The target is the CRISPR-associated protein Csx16 from Pseudomonadota.

Target sequence: MGLRNDIEHGGYRKKLLPADAISEQLERFVSEFERAQPSEVAPPKPGAVWFVSRHPGAVEWARRQGIQVDRLVDHLEIDQVQESDVVIGTLPVHLAAAVSARGARFLNLSLDLPPDERGKELSTDDLERFGARLEEYRLERIGEHRPASI

Starting binder sequence: MSREEMREIAKEAIRTYLKNNGLSLPKNMIAPDILAILYDLGKYDDKFGDLHEDVSLTGDDEVVEEAYRELQ

A model of the two together, with the target as the first chain:
Amino acid sequence: MGLRNDIEHGGYRKKLLPADAISEQLERFVSEFERAQPSEVAPPKPGAVWFVSRHPGAVEWARRQGIQVDRLVDHLEIDQVQESDVVIGTLPVHLAAAVSARGARFLNLSLDLPPDERGKELSTDDLERFGARLEEYRLERIGEHRPASI
Amino acid sequence: MSREEMREIAKEAIRTYLKNNGLSLPKNMIAPDILAILYDLGKYDDKFGDLHEDVSLTGDDEVVEEAYRELQ
């Protein structure tokens, strides 16, 4: 269906309204962003907050946390990520490193899922029950190595 | 999604990648390689992106490595 592609390219921003609380990680993001905008430079633009997920339960979880999402996509096109953006979701390691390399922040949506719960569809309540949280990583691709050199 | 279904999707992703690139099955494919394939193919077919996200959220890299071993 073509509607998902329109959403992925950010034609219509899906703004999750703030819940009653802002997570400690989100509060630090706002404070760091405000400090990075000195008054003597060109008027700063706030970085976009990306939420990269195909999982409706994760999207609802973000809403419950009060995360204001500027761009909700199911696939991140790395060339669209700009310096000072915040990218939330799960990404393959090389893309998470590319986010960091572009001066953006990467916040991983992380769970503590017991092995006997694997393979089950997870609701928003399940995400909360299994400790859903944002963990910030700054990743760097160091180089390319052949298996024999390890 | 059942574990068997996950393995079948991962195998399809690996086969599709190999076919699209004219490659034989590598001897050293590991979970990060397979997850990257799933993510990239998810641009074109939701089932691959869905599996990438499910494995990434649960941390169950074993299921995609099982799929690779079944292709060997």

Every structure here is computed, not measured, as is every verdict on whether a mutation strengthens binding, weakens it or leaves it alone.

Is D to Y at position 50 of the binder, together with D to Y at position 60, harmful or helpful?

Helpful, the prediction says. D50, in the binder's third helix, only grazes the target's R54, whereas Y50 lies against both R54 and H55. In the following loop, Y60 gives up the aspartate's salt bridge to the target's R118 but still rests on that residue, and the binder's E62 now pairs with it instead. Aromatic rings suit the flat faces of arginine and histidine, which may explain the gain, though this candidate cannot divide the credit. With both tyrosines it becomes the reference, the best design so far, on which further mutations are made.

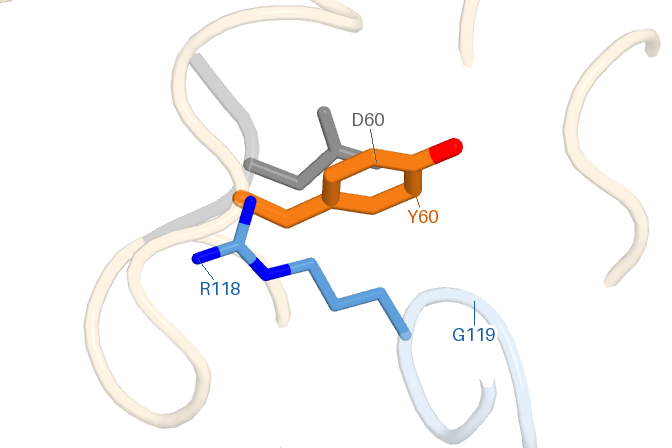
D to Y at position 60 beside the target's R118 and G119, with the old side chain gray, the new one orange and target residues blue. These views use one predicted model apiece and draw its polar contacts as dashes; the text follows the consensus of the predictions, so the two can differ.

In terms of binding, is V in place of Y at position 39 an improvement or a regression?

A large predicted regression. Y39, in the binder's second helix, nestles among the target's H75, L91, P92 and L95 and hydrogen-bonds to the backbone of L76. With valine, no reliable binding arrangement emerges. It is probably too short to fill this largely hydrophobic site, and its side chain cannot hydrogen-bond. Y39 stays.

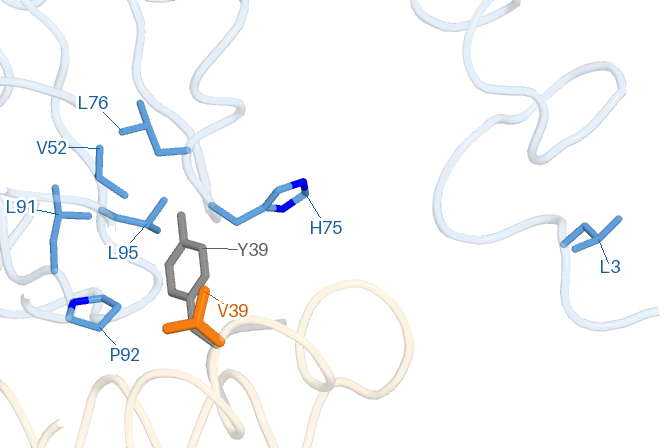
Y to V at position 39, with the target's H75, L76, L91, P92 and L95.

Does the candidate with G to Y at position 59 bind less or more avidly than the reference?

More avidly, by prediction. The loop glycine merely brushes the target's R118. The tyrosine settles against the target's L111 and L113 and hydrogen-bonds to the backbone of L111, while the binder shifts its position. Covering these leucines with a large ring is a plausible source of the gain. Y59 joins the reference.

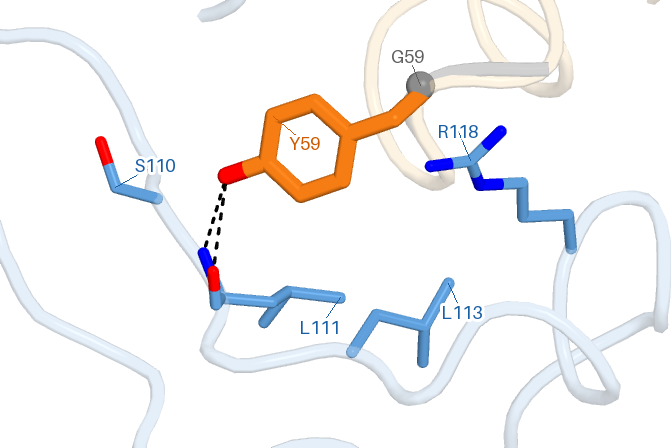
G to Y at position 59 near the target's L111, L113 and R118, with the old binder laid onto the new pose.

Y to H at position 17: good idea or bad idea for binding?

Bad idea; predicted binding drops steeply. Y17, in the binder's first helix, has no lasting contact with the target, yet the histidine version cannot be placed with confidence. The contacts do not explain this, although the tyrosine may support the binder's own fold. It is kept.

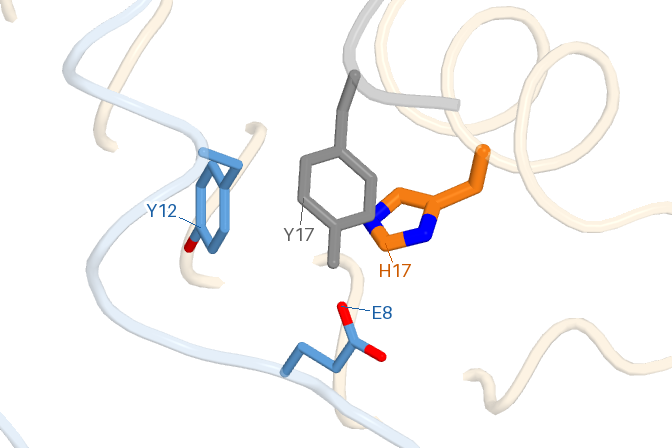
Y to H at position 17, overlaid on the earlier pose, with the target's E8 and Y12.

In deciding which designs to keep, should we expect Y to W at position 39 to bind worse than the reference?

Yes, far worse in the prediction. Tryptophan leaves the complex uncertain, where tyrosine fits among the target's H75, L91, P92 and L95. The larger ring may be the wrong shape, and it has no hydroxyl to offer the L76 backbone. The reference is unchanged.

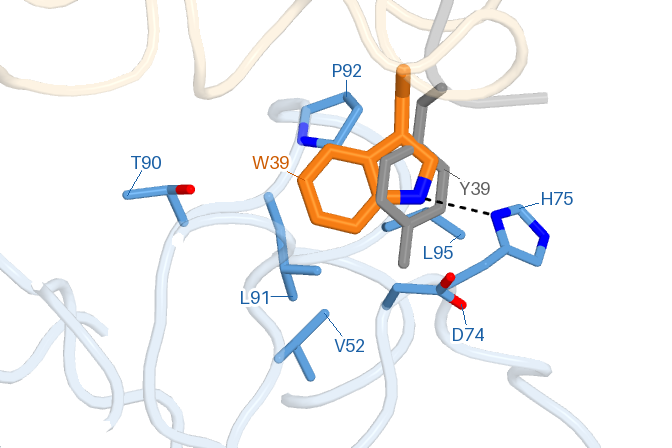
Y to W at position 39, with the target's H75, L91, P92 and L95.

With Y to H at position 50, does the binder become less sticky toward the target?

Yes, it is predicted to be much less sticky. Both rings rest on the target's R54, so the contacts alone do not account for the drop. Perhaps the smaller, more polar histidine covers the arginine less well. Y50 remains.

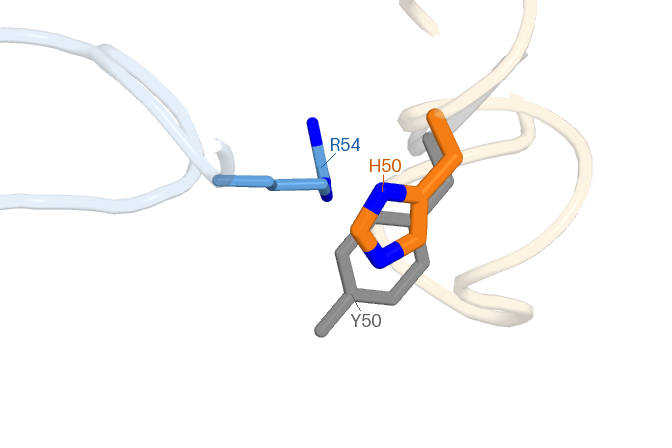
Y to H at position 50, beside the target's R54.

Is E to L at position 62 harmful or helpful?

Very harmful, according to the model. E62, in the binder's fourth helix, forms a salt bridge with the target's R118, and with leucine no dependable pose is found. With the aspartate at position 60 already gone, losing this acid may leave R118 without a charged partner. E62 is retained.

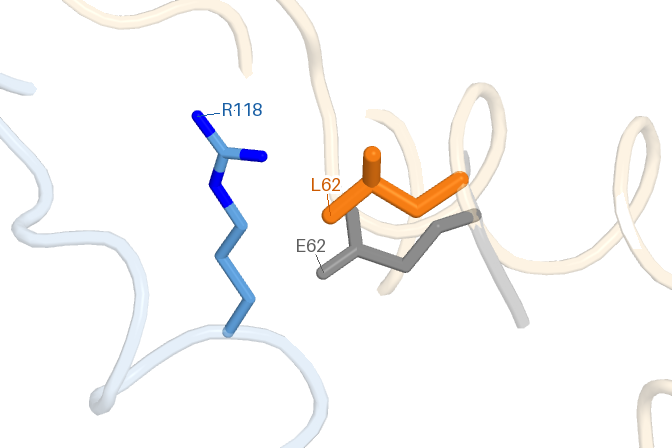
E to L at position 62, beside the target's R118.

Is K to L at position 43 an improvement or a regression over the reference?

A severe regression, as computed. K43, in the second helix, lies along the target's H75 and makes a salt bridge with E77. The leucine candidate has no convincing place on the target. Leucine can supply hydrophobic surface, but it lacks the reach and charge that seem to suit this spot. The lysine stays.

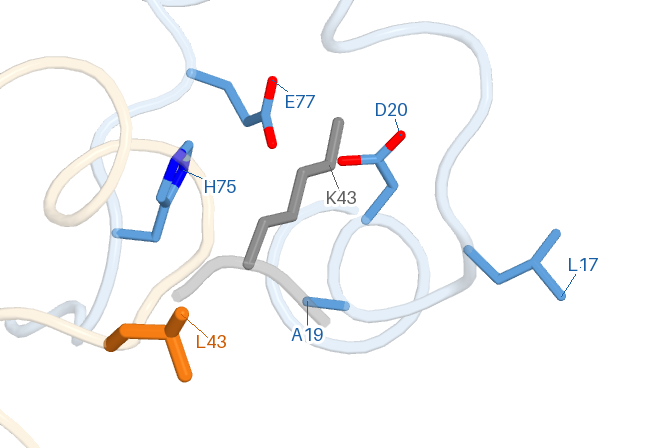
K to L at position 43, overlaid on the earlier pose, with the target's H75 and E77.

Would Y to F at position 39 make the binder hold the target less or more avidly?

Much less avidly, the model predicts, and it cannot settle on a bound arrangement. Phenylalanine keeps the ring that sits among the target's H75, L91, P92 and L95 and removes only the hydroxyl. That points to the hydrogen bond with the L76 backbone as an important part of what Y39 provides. The mutation is dropped.

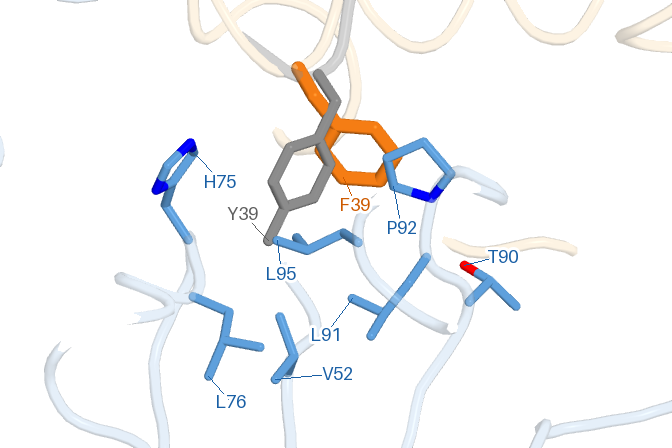
Y to F at position 39, overlaid on the earlier pose, with the target's H75, L76, L91, P92 and L95.

How about P to Y at position 26: good or bad for binding?

Bad, with a sharp predicted fall. P26 sits in a binder loop without any regular target contact, and the tyrosine candidate yields no trustworthy complex. The interface offers no explanation; proline's rigidity may help shape the loop. P26 is kept.

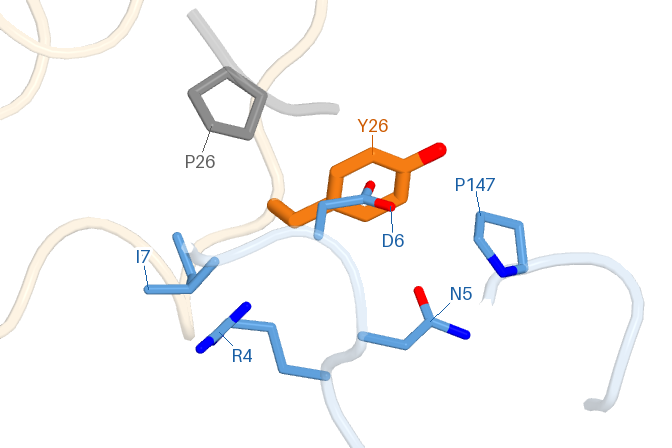
P to Y at position 26, overlaid on the earlier pose, with the target's R4, N5, D6 and I7.

Should the candidate with D to S at position 40 bind worse than the reference?

Yes, it is expected to bind far worse. D40, in the second helix, only skims the target's H75 and H94, yet with serine the placement becomes unreliable. Such faint contacts hardly explain so large a loss. The aspartate stays.

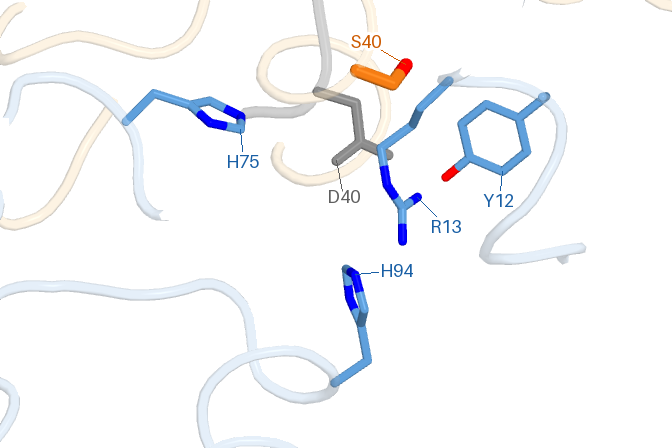
D to S at position 40, overlaid on the earlier pose, with the target's H75 and H94.

With Y to T at position 39 and L to I at position 41, is the binder any less sticky?

Yes, far less by prediction, and no clear pose emerges. Threonine has a hydroxyl but is probably too short to reach the target's L76 backbone or fill the space by L91, P92 and L95. The binder's L41, in the same helix, has no persistent target contact. The other substitutions at position 39 make threonine the likelier cause, but the effects are not separated here. Neither mutation is carried forward.

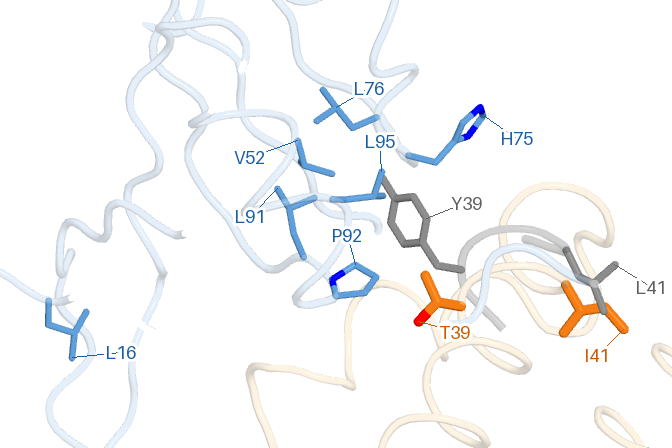
Y to T at position 39 and L to I at position 41, with the target's H75, L76, L91, P92 and L95.

Does N to L at position 21 harm or help?

It harms predicted binding greatly. N21, in the first helix, does not consistently touch the target, but leucine leaves the docking in doubt. The contacts give no reason, and an effect on the binder's own structure is only a guess. N21 remains.

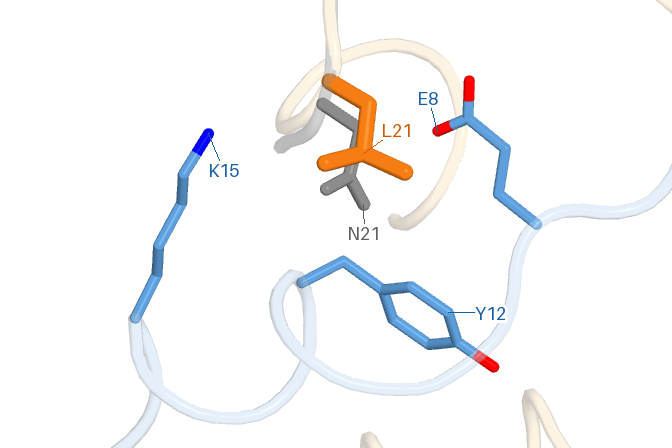
N to L at position 21, overlaid on the earlier pose, with the target's E8, Y12 and K15.

Is Y to D at position 60, restoring the starting residue, an improvement or a regression?

A major regression in the calculation. Y60 rests on the target's R118 and G119, and with aspartate back no credible complex is obtained. Although an acid seems a natural partner for arginine, the broad ring appears to serve better here. Y60 stays.

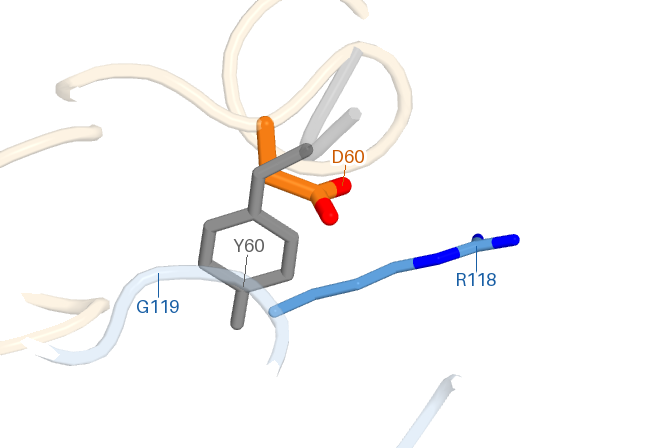
Y to D at position 60, overlaid on the earlier pose, with the target's R118 and G119.

Does D to L at position 54 give less or more avid binding than the reference?

More avid, as modelled. D54, in the binder's third helix, scarcely reaches the target's H55, while leucine fits against H55, G119 and E121. Removing a negative charge near E121 and adding hydrophobic surface may both help. The binder also moves: its Y50 gains a hydrogen bond to E121, its L57 replaces S56 against the target's T90, and its Y39 loses touch with the target's L91. L54 enters the reference.

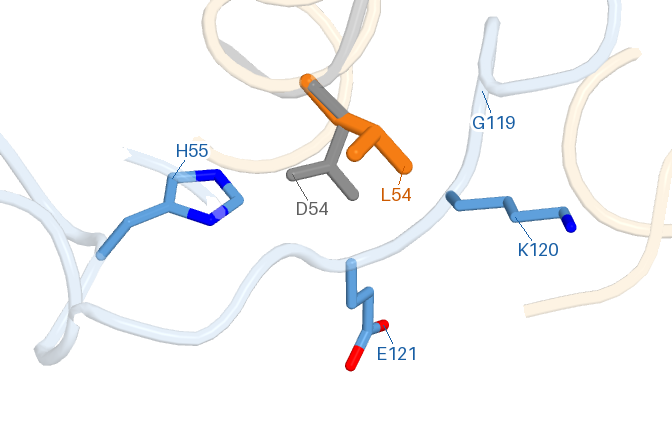
D to L at position 54, with the target's H55, G119, K120 and E121.

Y to K at position 39: a good move or a bad one?

A bad one; computed affinity falls a long way. Lysine keeps contact with the target's P92 but loses H75, L95 and the hydrogen bond to the L76 backbone. The binder's H52 also slides from the target's L91 to P92. A flexible, charged chain seems a poor substitute for a ring in this hydrophobic site. Y39 is retained.

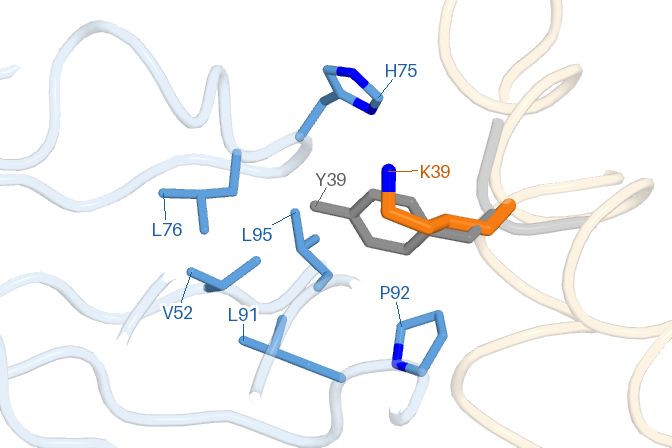
Y to K at position 39, with the target's H75, L76, P92 and L95.

Now that the binder carries L54, should Y to D at position 60 bind worse than the reference?

Yes, the prediction is again far worse. This time aspartate does sit against the target's R118 and G119, as tyrosine does, so the list of partners does not explain the loss. The ring's larger surface may be what counts. Y60 is kept.

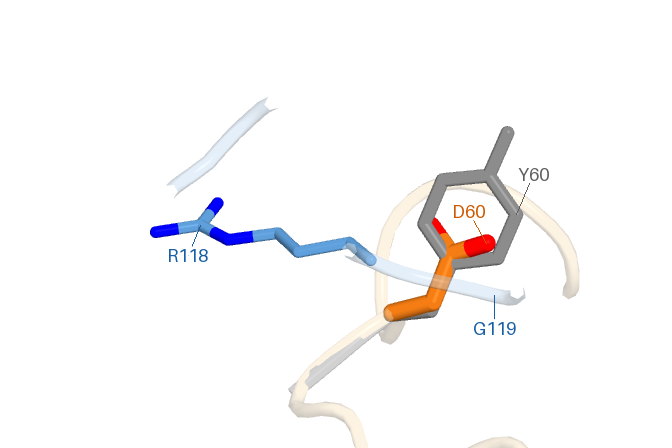
Y to D at position 60, beside the target's R118 and G119.

With D to E at position 46 and L to I at position 57, does the binder become less sticky?

Yes, less sticky in the model. Both positions lie in the third helix. E46 loses the salt bridge that D46 makes with the target's R54, yet stays near the like-charged D74. I57 still touches the target's L109 and L111 but no longer T90, and the binder's Y50 comes away from R54. Side-chain length and branching seem to matter, though the loss cannot be assigned to either mutation. Both are discarded.

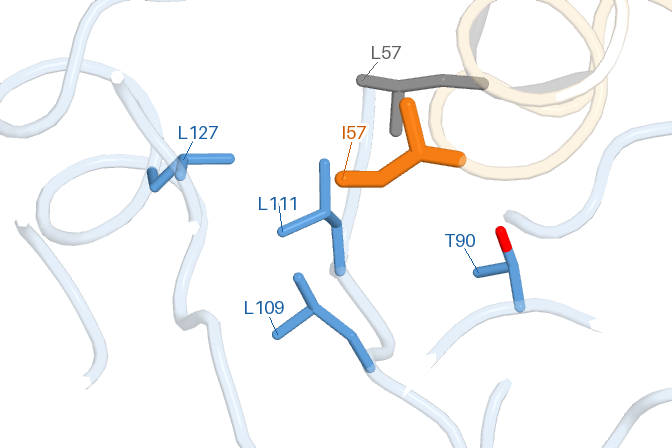
L to I at position 57, with the target's T90, L109 and L111.

Is A to Y at position 36 harmful or helpful?

Neither, apparently; predicted binding is about the same. A36, in the second helix, just grazes the target's P92 and H94. Tyrosine leans on both, and the binder's H52 also reaches P92, but the extra contact brings no clear benefit. The reference keeps alanine.

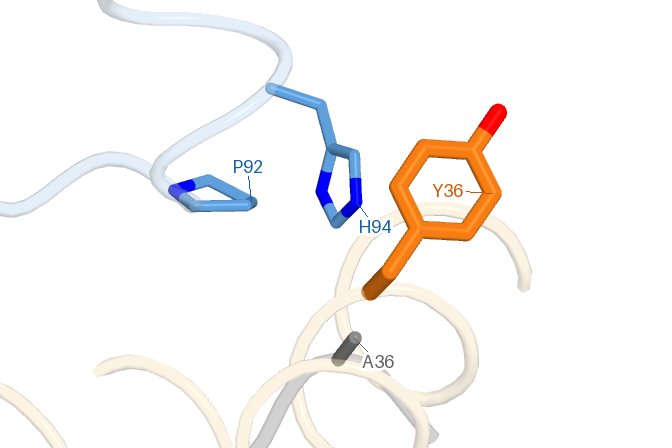
A to Y at position 36, beside the target's P92 and H94.

Which design comes out best overall?

It is the one carrying Y50, L54, Y59 and Y60, which has a confidently modelled interface and is predicted to bind far better than the starting design.

Final binder sequence: MSREEMREIAKEAIRTYLKNNGLSLPKNMIAPDILAILYDLGKYDDKFGYLHELVSLTYYDEVVEEAYRELQ

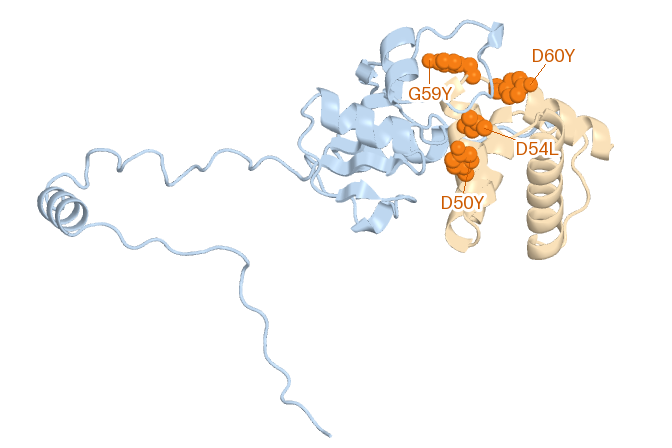
The final complex, with the target pale blue, the binder pale orange and the side chains that differ from the start as orange spheres.

What does this target want from a binder?

The predictions favor tyrosine at binder position 39, with its ring against the target's H75, P92 and L95 and a hydrogen bond to the L76 backbone. No replacement tried comes close, even phenylalanine. Around the target's R54, H55 and E121, they favor tyrosine at position 50 and leucine at 54. The short acid D46 pairs with the target's R54, and the binder's G42 and E53 add hydrogen bonds to the target's S53 and R54 stretch.

Along the target's L109, L111 and L113, the models favor hydrophobic cover from the binder's L57, T58 and Y59, with Y60 lying on the target's R118 and G119. Lysine at binder position 43 and glutamate at 62 are both preferred to leucine, although their salt bridges are not evident in the final model.

The predictions argue against aspartate at binder positions 54 and 60, histidine at 50, and the combination of E46 with I57. They also favor leaving the binder's Y17, N21, P26 and D40 alone, since the mutations tried there are costly despite little or no contact with the target. Added bulk is not enough by itself, as position 36 shows: the predicted gains come with large side chains in the third helix and the loop after it.